# Changing a nanobody against a GRAM domain-containing protein

The target is a GRAM domain-containing protein from Paenibacillaceae, possibly a single domain of it. The site spans strands and loops, mixing hydrophobic side chains with polar groups and backbone available for hydrogen bonding.

Target sequence: MELSPSEYVVKERIPANLFRSVEAVGGRLTITNERLLFTPHMINIQTESVEINMADIVGVEKRNTMGLVPNGIKITNRYGSEFKFVVYKRAQLIELINQYRVYGMSPDSNRIY

Starting nanobody: QWQLVESGGGLVQAGGSLRLSCTASGFTIRNHFMGWYRQTAGNEREWVAFIIGDDFTDYADSVKGRFTISRDNAKNTVYLQMNSLKPEDTAVYYCATIMYASLFSDDPEVYWGQGTPVTVSS

Modelled complex:
Amino acid sequence: MELSPSEYVVKERIPANLFRSVEAVGGRLTITNERLLFTPHMINIQTESVEINMADIVGVEKRNTMGLVPNGIKITNRYGSEFKFVVYKRAQLIELINQYRVYGMSPDSNRIY
Amino acid sequence: QWQLVESGGGLVQAGGSLRLSCTASGFTIRNHFMGWYRQTAGNEREWVAFIIGDDFTDYADSVKGRFTISRDNAKNTVYLQMNSLKPEDTAVYYCATIMYASLFSDDPEVYWGQGTPVTVSS
Repeated sequence: MELSPSEYVVKERIPANLFRSVEAVGGRLTITNERLLFTPHMINIQTESVEINMADIVGVEKRNTMGLVPNGIKITNRYGSEFKFVVYKRAQLIELINQYRVYGMSPDSNRIY
Repeated sequence: QWQLVESGGGLVQAGGSLRLSCTASGFTIRNHFMGWYRQTAGNEREWVAFIIGDDFTDYADSVKGRFTISRDNAKNTVYLQMNSLKPEDTAVYYCATIMYASLFSDDPEVYWGQGTPVTVSS
């Protein structure tokens, strides 16, 4: 994982499962001030890392998939993509994502030498 | 073409134990959400536990510390070990997963087994 000059890790190695259709891919989620990175445990032709820029996130919400799967969150980006994760302590995670997607839009954060 | 079959229910005294099984056919449980739910007469089904991926599990607060979900990929079976049973655990227990109805469906659906009844006497 390569960080940009202004980027720092907020929380890493968060156990997560990402829904791909009706199947779930297990992996780890990393949160930086600039993005979320999901890294699958098993990398193969059909499972690659997923990156979601904080600046692209338009919504983060609790989502119990089909009214059935607890501990779900749904992240929606400005391109209409939806990312459905199952995580522990989802309220804390939602709070962190909301903090940094708003923080990254600060005019002062764009004036880094 | 796929099926969920629960077993292991029965009558047990309070403080006792039971192990429920949910055997799947037509798909591999490893890549699917698998959950245990229970229902008493006149009430909605209540989530009990789930397993997803290889090692991600969680439990309803009412059963945490007493119930353990696990799976055996070789037998394509998910288990619910229920210890320290209470009369309030009396219910029909269902196994569930999420599947598409067809290759052309955009909407996933919840699929249930037939259920296995558990009665915990005081």

All structures and binding effects here are model predictions, not experimental findings. Numbering is sequential along each chain and follows no antibody scheme. Each step changes the baseline, the best binder so far.

## Step 1: Ile52 to Val

Q: What is the predicted effect of Ile52 to Val on binding?

A: Negative. In the binder's CDR2, Ile52 rests against target Asn17, Phe19 and Ala24. Valine is one carbon smaller and may underfill this spot, although the variant cannot be placed reliably on the target. Ile52 stays.

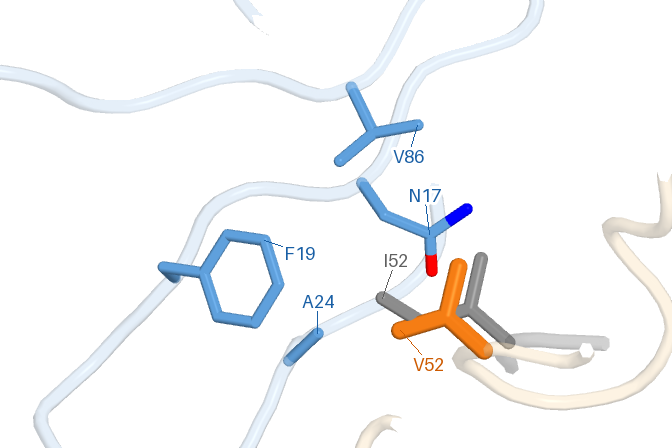
Ile52 to Val near target Asn17, Phe19, Ala24 and Val86, with the old side chain gray, the new one orange and target residues blue. The close-ups each come from a single predicted structure, whose polar contacts are dashed; the text follows the consensus of the predictions, so the two can differ.

## Step 2: Ile52 to Leu

Q: Is the Ile52 to Leu variant predicted to bind worse?

A: No, about equally. Leucine keeps target Asn17 and Phe19 and trades Ala24 for Val86. The backbone of binder Gly53 gains a hydrogen bond to target Asn17, and binder Asp54 meets target His41. An aliphatic side chain of equal size seems acceptable, but the baseline is unchanged.

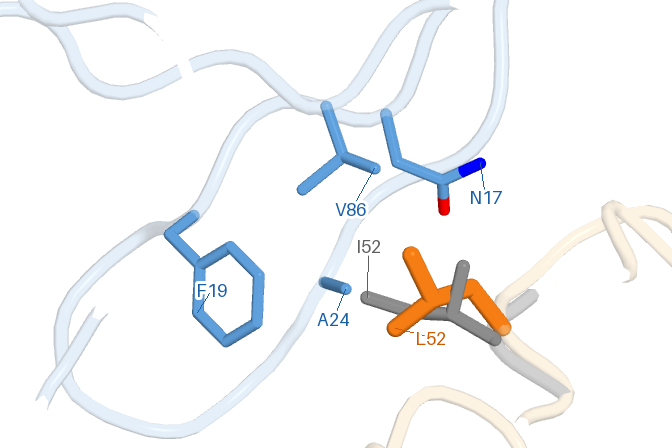
Ile52 to Leu near target Asn17, Phe19, Ala24 and Val86.

## Step 3: Asn31 to His and Phe50 to Trp

Q: Do Asn31 to His and Phe50 to Trp rate as positive, negative or null for predicted affinity?

A: Negative, most likely. In CDR1, Asn31 touches target Glu23 and shares a backbone hydrogen bond with Ala24. In CDR2, Phe50 lies against target Pro70 and Val86. The variant yields no dependable structure, and neither change can be blamed alone. The pair is dropped.

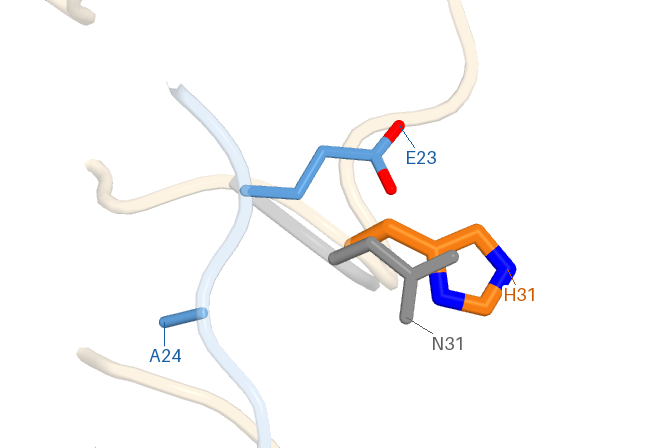
Asn31 to His, overlaid on the earlier pose, near target Glu23 and Ala24.

## Step 4: Ile52 to Trp

Q: Does Ile52 to Trp weaken the modelled interaction?

A: Yes, greatly. No convincing complex emerges. The bulky indole is probably too large for the space beside target Asn17, Phe19 and Ala24, and isoleucine remains.

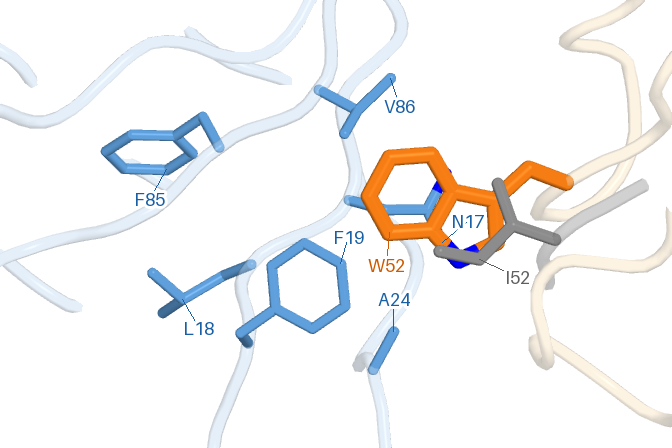
Ile52 to Trp near target Asn17, Phe19, Ala24 and Val86.

## Step 5: Val110 to Met

Q: Is Val110 to Met a gain or a loss for predicted binding?

A: Seemingly neither. In CDR3, Val110 touches target Met66 and Leu68. Methionine keeps only Leu68, while binder Ile98 picks up target Phe19. These hydrophobic contacts may offset each other. Val110 stays.

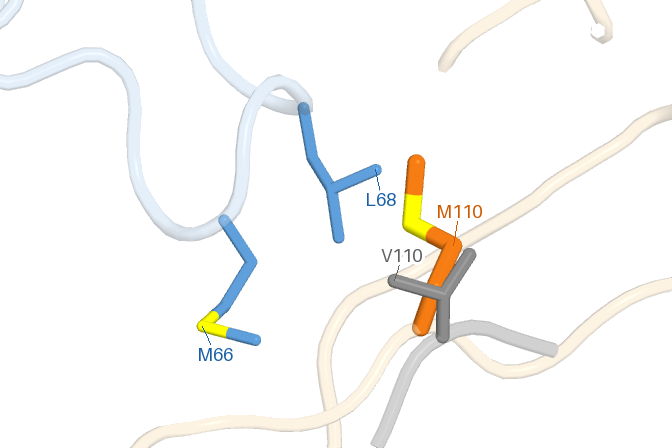
Val110 to Met beside target Met66 and Leu68.

## Step 6: Phe56 to Trp

Q: Might the Phe56 to Trp variant bind more poorly?

A: Yes, far poorer binding is expected. Phe56 in CDR2 nestles among target Pro15, Val86, Val87 and Tyr88. This hydrophobic patch may fit a phenyl ring too closely to admit an indole, though the variant's placement is uncertain. Phe56 is retained.

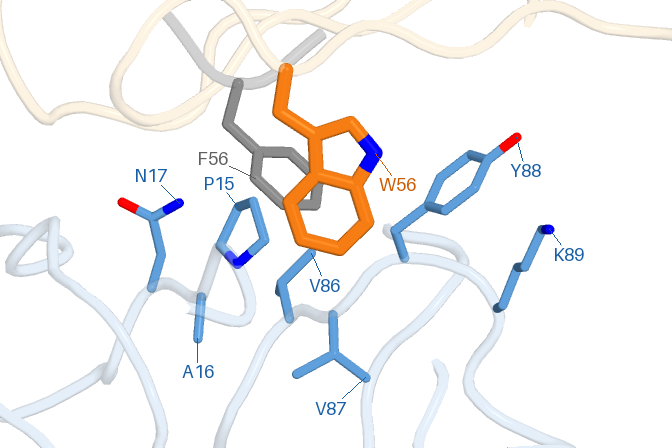
Phe56 to Trp near target Pro15, Val86, Val87 and Tyr88.

## Step 7: Ile52 to Gln

Q: What is the predicted effect of Ile52 to Gln on binding?

A: Strongly negative. There is no reliable structure to inspect, but burying a polar amide against target Phe19 and Ala24 would plausibly cost hydrogen bonds to water without replacing them. The baseline stands.

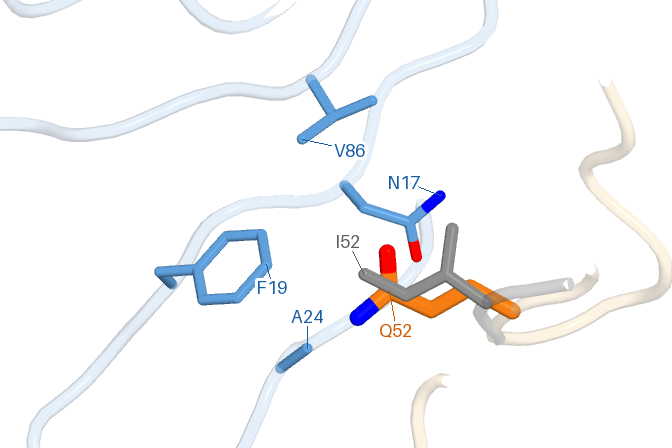
Ile52 to Gln near target Asn17, Phe19, Ala24 and Val86.

## Step 8: Ile98 to Trp

Q: Is the Ile98 to Trp variant predicted to bind worse?

A: Yes, far worse. Ile98 in CDR3 sits among the target loop residues Val22, Thr65, Met66 and Val69. Tryptophan may crowd them, although its own contacts cannot be established. Ile98 stays.

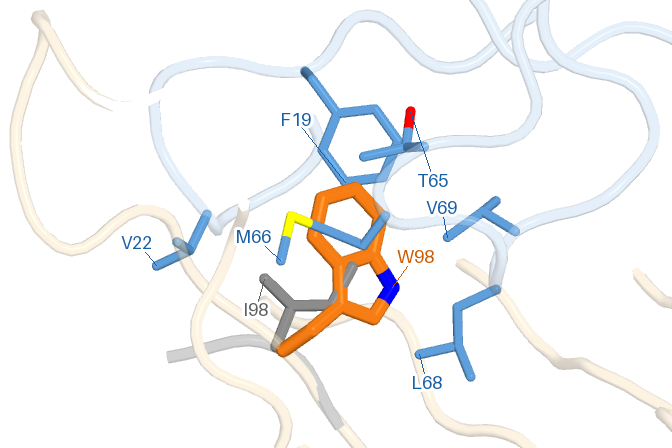
Ile98 to Trp, overlaid on the earlier pose, near target Val22, Thr65, Met66 and Val69.

## Step 9: Ile98 to Trp and Pro108 to Ile

Q: How does Ile98 to Trp with Pro108 to Ile rate for predicted affinity?

A: Strongly negative, most likely. Pro108 in CDR3 leans on target Met66. Replacing proline could loosen the loop, but it does not rescue the tryptophan, and the complex remains uncertain. Neither change is kept.

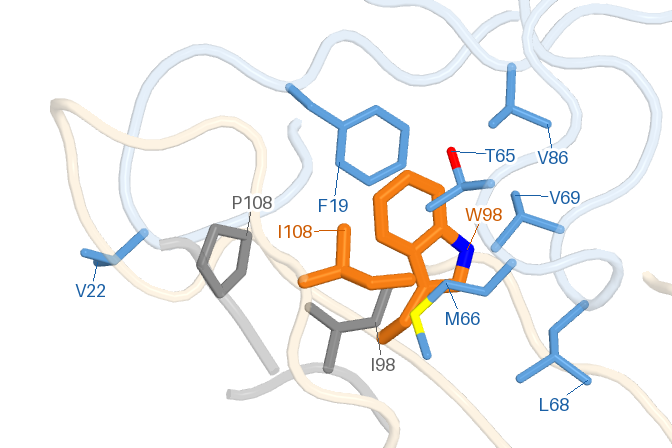
Ile98 to Trp and Pro108 to Ile near target Val22, Thr65, Met66 and Val69.

## Step 10: Phe50 to Tyr and Leu103 to Ser

Q: Do Phe50 to Tyr and Leu103 to Ser weaken the interaction?

A: No, it is predicted to tighten. Tyr50 preserves the ring contacts with target Pro70 and Val86 and adds a hydrogen bond to Asn71, presumably through its hydroxyl. In CDR3, Leu103 has no lasting contact, whereas Ser103 bonds backbone to backbone with target Glu82.

Binder Tyr100 trades packing against target Ser21 and Val22 for Phe19 and a hydrogen bond to Thr65. Binder Met99 gains target Val22, and binder Asp58 loses target Tyr88. Either change could supply the benefit, and both enter the baseline.

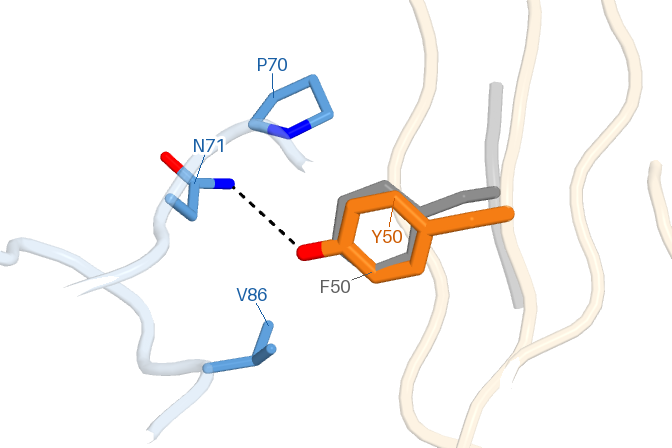
Phe50 to Tyr beside target Pro70, Asn71 and Val86.

## Step 11: His32 to Arg and Gly53 to Thr

Q: Is His32 to Arg with Gly53 to Thr a gain or a loss for predicted binding?

A: Seemingly a loss. In CDR1, His32 hydrogen-bonds to the backbone of target Val22, while arginine merely rests on that residue. Thr53, like glycine, bonds to target Asn17. Despite some new packing elsewhere, binder Tyr50 loses its bond to target Asn71, and binder Ile52 and Ile98 lose target Ala24 and Leu68 respectively, which may explain the cost. The pair is dropped.

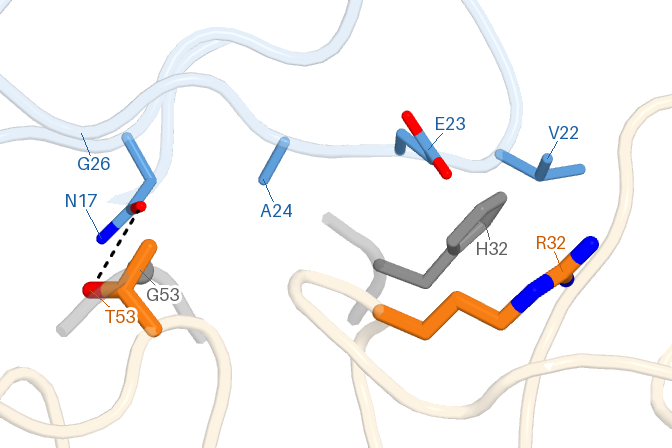
His32 to Arg and Gly53 to Thr near target Asn17, Val22 and Ala24.

## Step 12: Phe33 to Val and Ala101 to Gln

Q: Might Phe33 to Val with Ala101 to Gln bind more poorly?

A: Yes, much poorer binding is expected. In CDR1, Val33 keeps the ring's target partners, Phe19 and Val69, and adds Leu68. In CDR3, Gln101 loses alanine's glancing contact with target Ser21. Binder His32 loses its bond to target Val22, and binder Ile52 and Tyr100 lose target Ala24 and Lys84 respectively. The damage may be indirect, and neither change is isolated or kept.

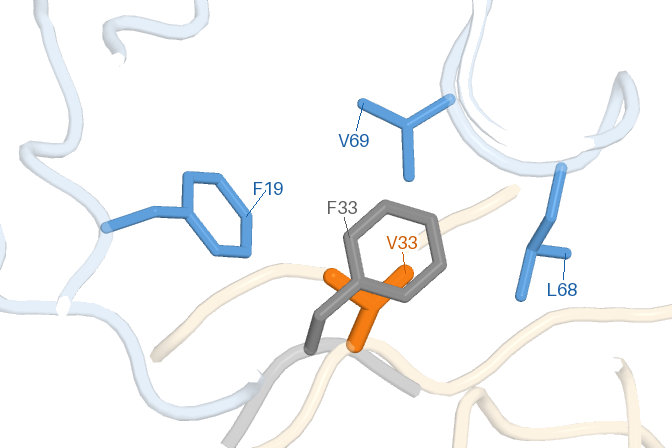
Phe33 to Val beside target Phe19, Leu68 and Val69.

## Step 13: Ser103 to Met and Ser105 to Ala

Q: What is the predicted effect of Ser103 to Met with Ser105 to Ala?

A: Strongly negative. The backbones of these CDR3 serines bond to target Glu82 and Lys84 respectively. Neither replacement holds a contact, and the binder shifts. A new salt bridge from binder Asp107 to target Arg63 does not make up for it. One or both serines may help shape the loop, and both stay.

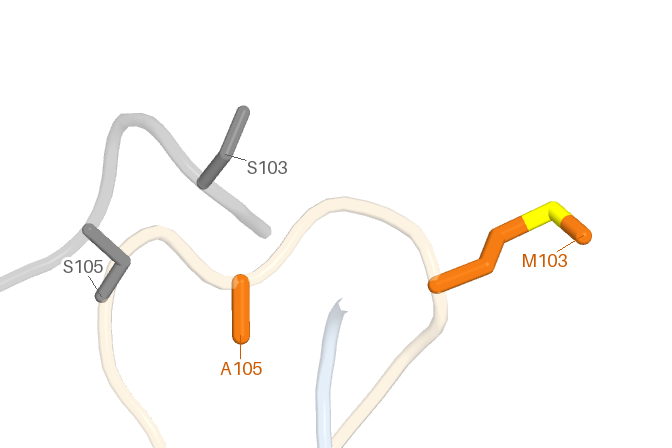
Ser103 to Met and Ser105 to Ala, with the old binder overlaid on the new pose and no target residue close enough to draw.

## Step 14: Asp54 to Tyr

Q: Is the Asp54 to Tyr variant predicted to bind worse?

A: No, better. Asp54 in CDR2 only grazes target His41, and tyrosine has no consistent partner, so local contacts do not explain the gain. In CDR3, Ser103 now bonds to the backbone of target Ser21. Binder Phe104 trades target Gly80 for Phe83 and a backbone bond with Glu82, while binder Asp106 loses its backbone bond to target Arg63. Tyr54 joins the baseline.

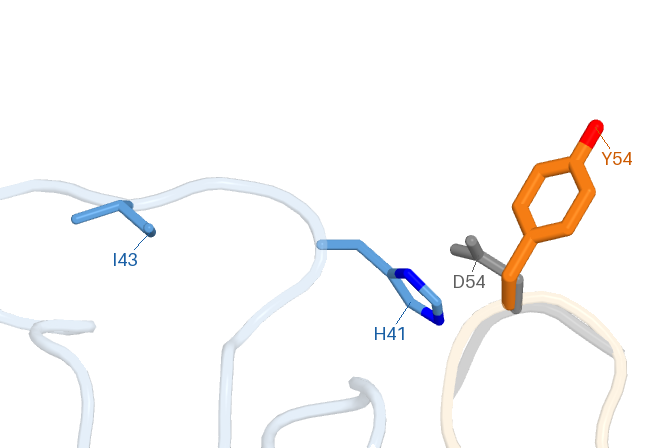
Asp54 to Tyr near target His41 and Ile43.

## Step 15: His32 to Arg

Q: Does His32 to Arg alone rate as positive, negative or null for predicted affinity?

A: Strongly negative, most likely. Arginine keeps the bond to the backbone of target Val22 and adds packing there. However, binder Gly53, Tyr100 and Ser103 lose hydrogen bonds to target Asn17, Val22 and Ser21 respectively. The long, charged side chain may disturb neighbouring loops. His32 stays.

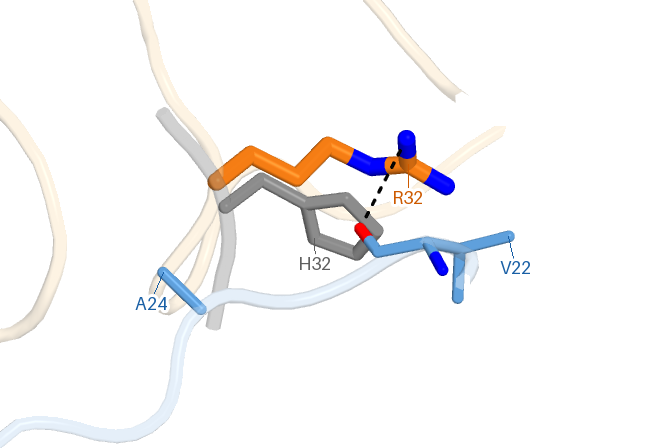
His32 to Arg beside target Val22 and Ala24.

## Step 16: Gly53 to Thr

Q: Does Gly53 to Thr alone weaken the modelled interaction?

A: Yes, greatly. The backbone of Gly53 in CDR2 bonds to target Asn17, and the variant cannot be placed with confidence. A branched side chain may hinder this close approach or strain the loop. Why the pair in step 11 costs less, on an earlier baseline, is unclear. Glycine remains.

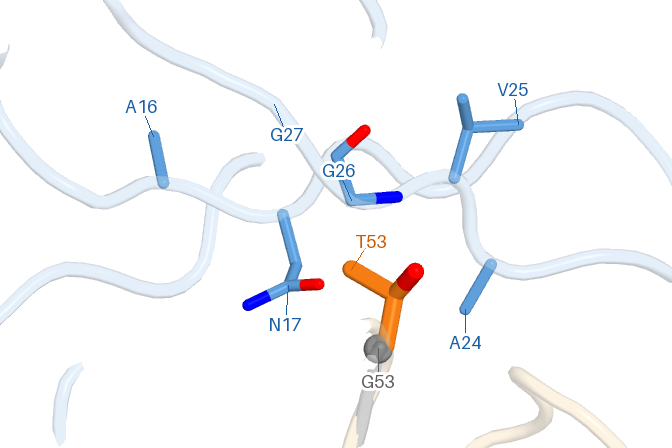
Gly53 to Thr, overlaid on the earlier pose, near target Asn17, Ala24 and Gly26.

## Step 17: Asn31 to His

Q: Is Asn31 to His alone a gain or a loss for predicted binding?

A: Seemingly a gain. Histidine preserves the contact with target Glu23 and the backbone bond with Ala24, so the benefit may arise elsewhere. Binder Tyr54 reaches target Ile43 and binder Phe104 adds target Leu18 and Arg20, though binder Tyr100 loses a backbone bond with target Ser21. His31 is carried forward. This casts suspicion on Trp50 in step 3, although the baseline differs.

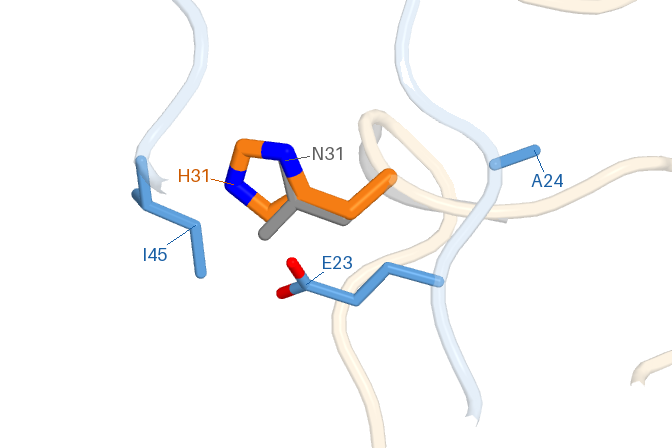
Asn31 to His near target Glu23, Ala24 and Ile45.

## Step 18: Phe104 to Ser

Q: Might the Phe104 to Ser variant bind more poorly?

A: Yes, far poorer binding is expected. Phe104 lies against target Leu18, Arg20, Val50, Ser81 and Phe83, and bonds backbone to backbone with Glu82. Serine holds none of these, and binder Ile98 and Tyr100 also lose contacts. The ring appears to anchor CDR3, and it stays.

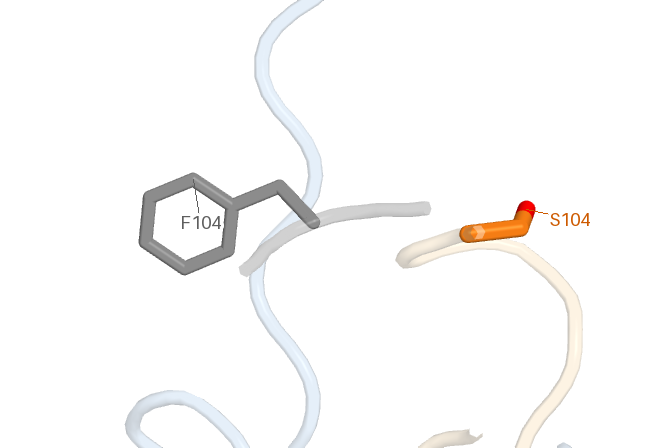
Phe104 to Ser, with the old binder overlaid on the new pose and no target residue close enough to draw.

## Step 19: Ile52 to Tyr and Phe104 to Tyr

Q: What is the predicted effect of Ile52 to Tyr with Phe104 to Tyr?

A: Strongly negative. No trustworthy complex results. Tyr52 may crowd target Asn17, Ala24 and Val86, while Tyr104 may bury a hydroxyl near target Leu18 and Phe83. Their effects cannot be separated, and neither is kept.

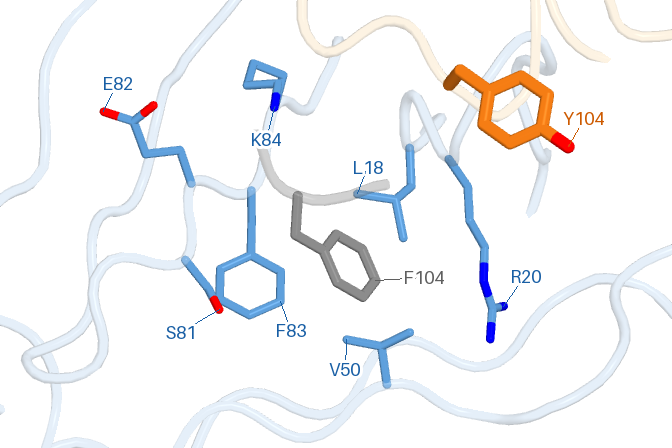
Phe104 to Tyr, overlaid on the earlier pose, near target Leu18, Arg20, Val50 and Phe83.

## What this target wants from a binder

The best design carries Asn31 to His, Phe50 to Tyr, Asp54 to Tyr and Leu103 to Ser. It is predicted to bind far better than the start, with a confidently modelled interface.

Final sequence: QWQLVESGGGLVQAGGSLRLSCTASGFTIRHHFMGWYRQTAGNEREWVAYIIGYDFTDYADSVKGRFTISRDNAKNTVYLQMNSLKPEDTAVYYCATIMYASSFSDDPEVYWGQGTPVTVSS

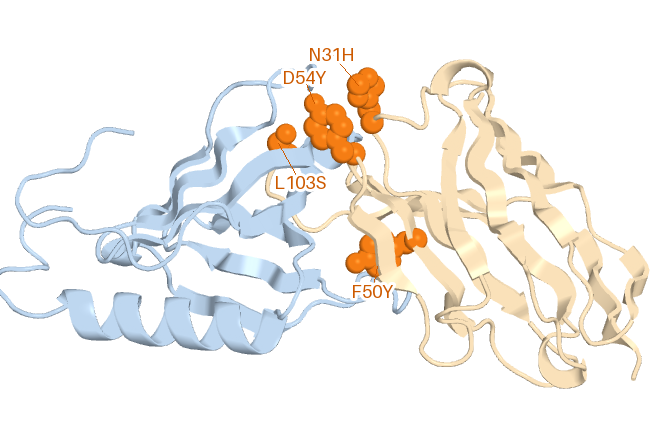
The final complex, with the target pale blue, the binder pale orange and side chains that differ from the start as orange spheres.

The predictions favor closely fitted hydrophobic side chains on the binder: Phe56 against target Pro15 and Val86 through Tyr88, Phe104 against target Leu18 and Phe83, Ile or Leu at 52, and Ile98 against the target's Leu68 and Val69. Framework Tyr37, Trp47 and Trp112 also meet that target loop but are untested, while binder position 110 accepts Val or Met.

Around this core they favor hydrogen bonds: binder Tyr50 to target Asn71, binder His32 to target Val22, binder Gly53 to target Asn17, and the CDR3 backbone to target Val22, Glu82 and Lys84. Support for binder Tyr50, Ser103 and Ser105 comes only from paired changes. Binder His31 and Tyr54 each help individually, perhaps indirectly.

The predictions disfavor tryptophan at binder positions 52, 56 and 98, a smaller or polar residue at 52, arginine at 32, threonine at 53 and serine at 104.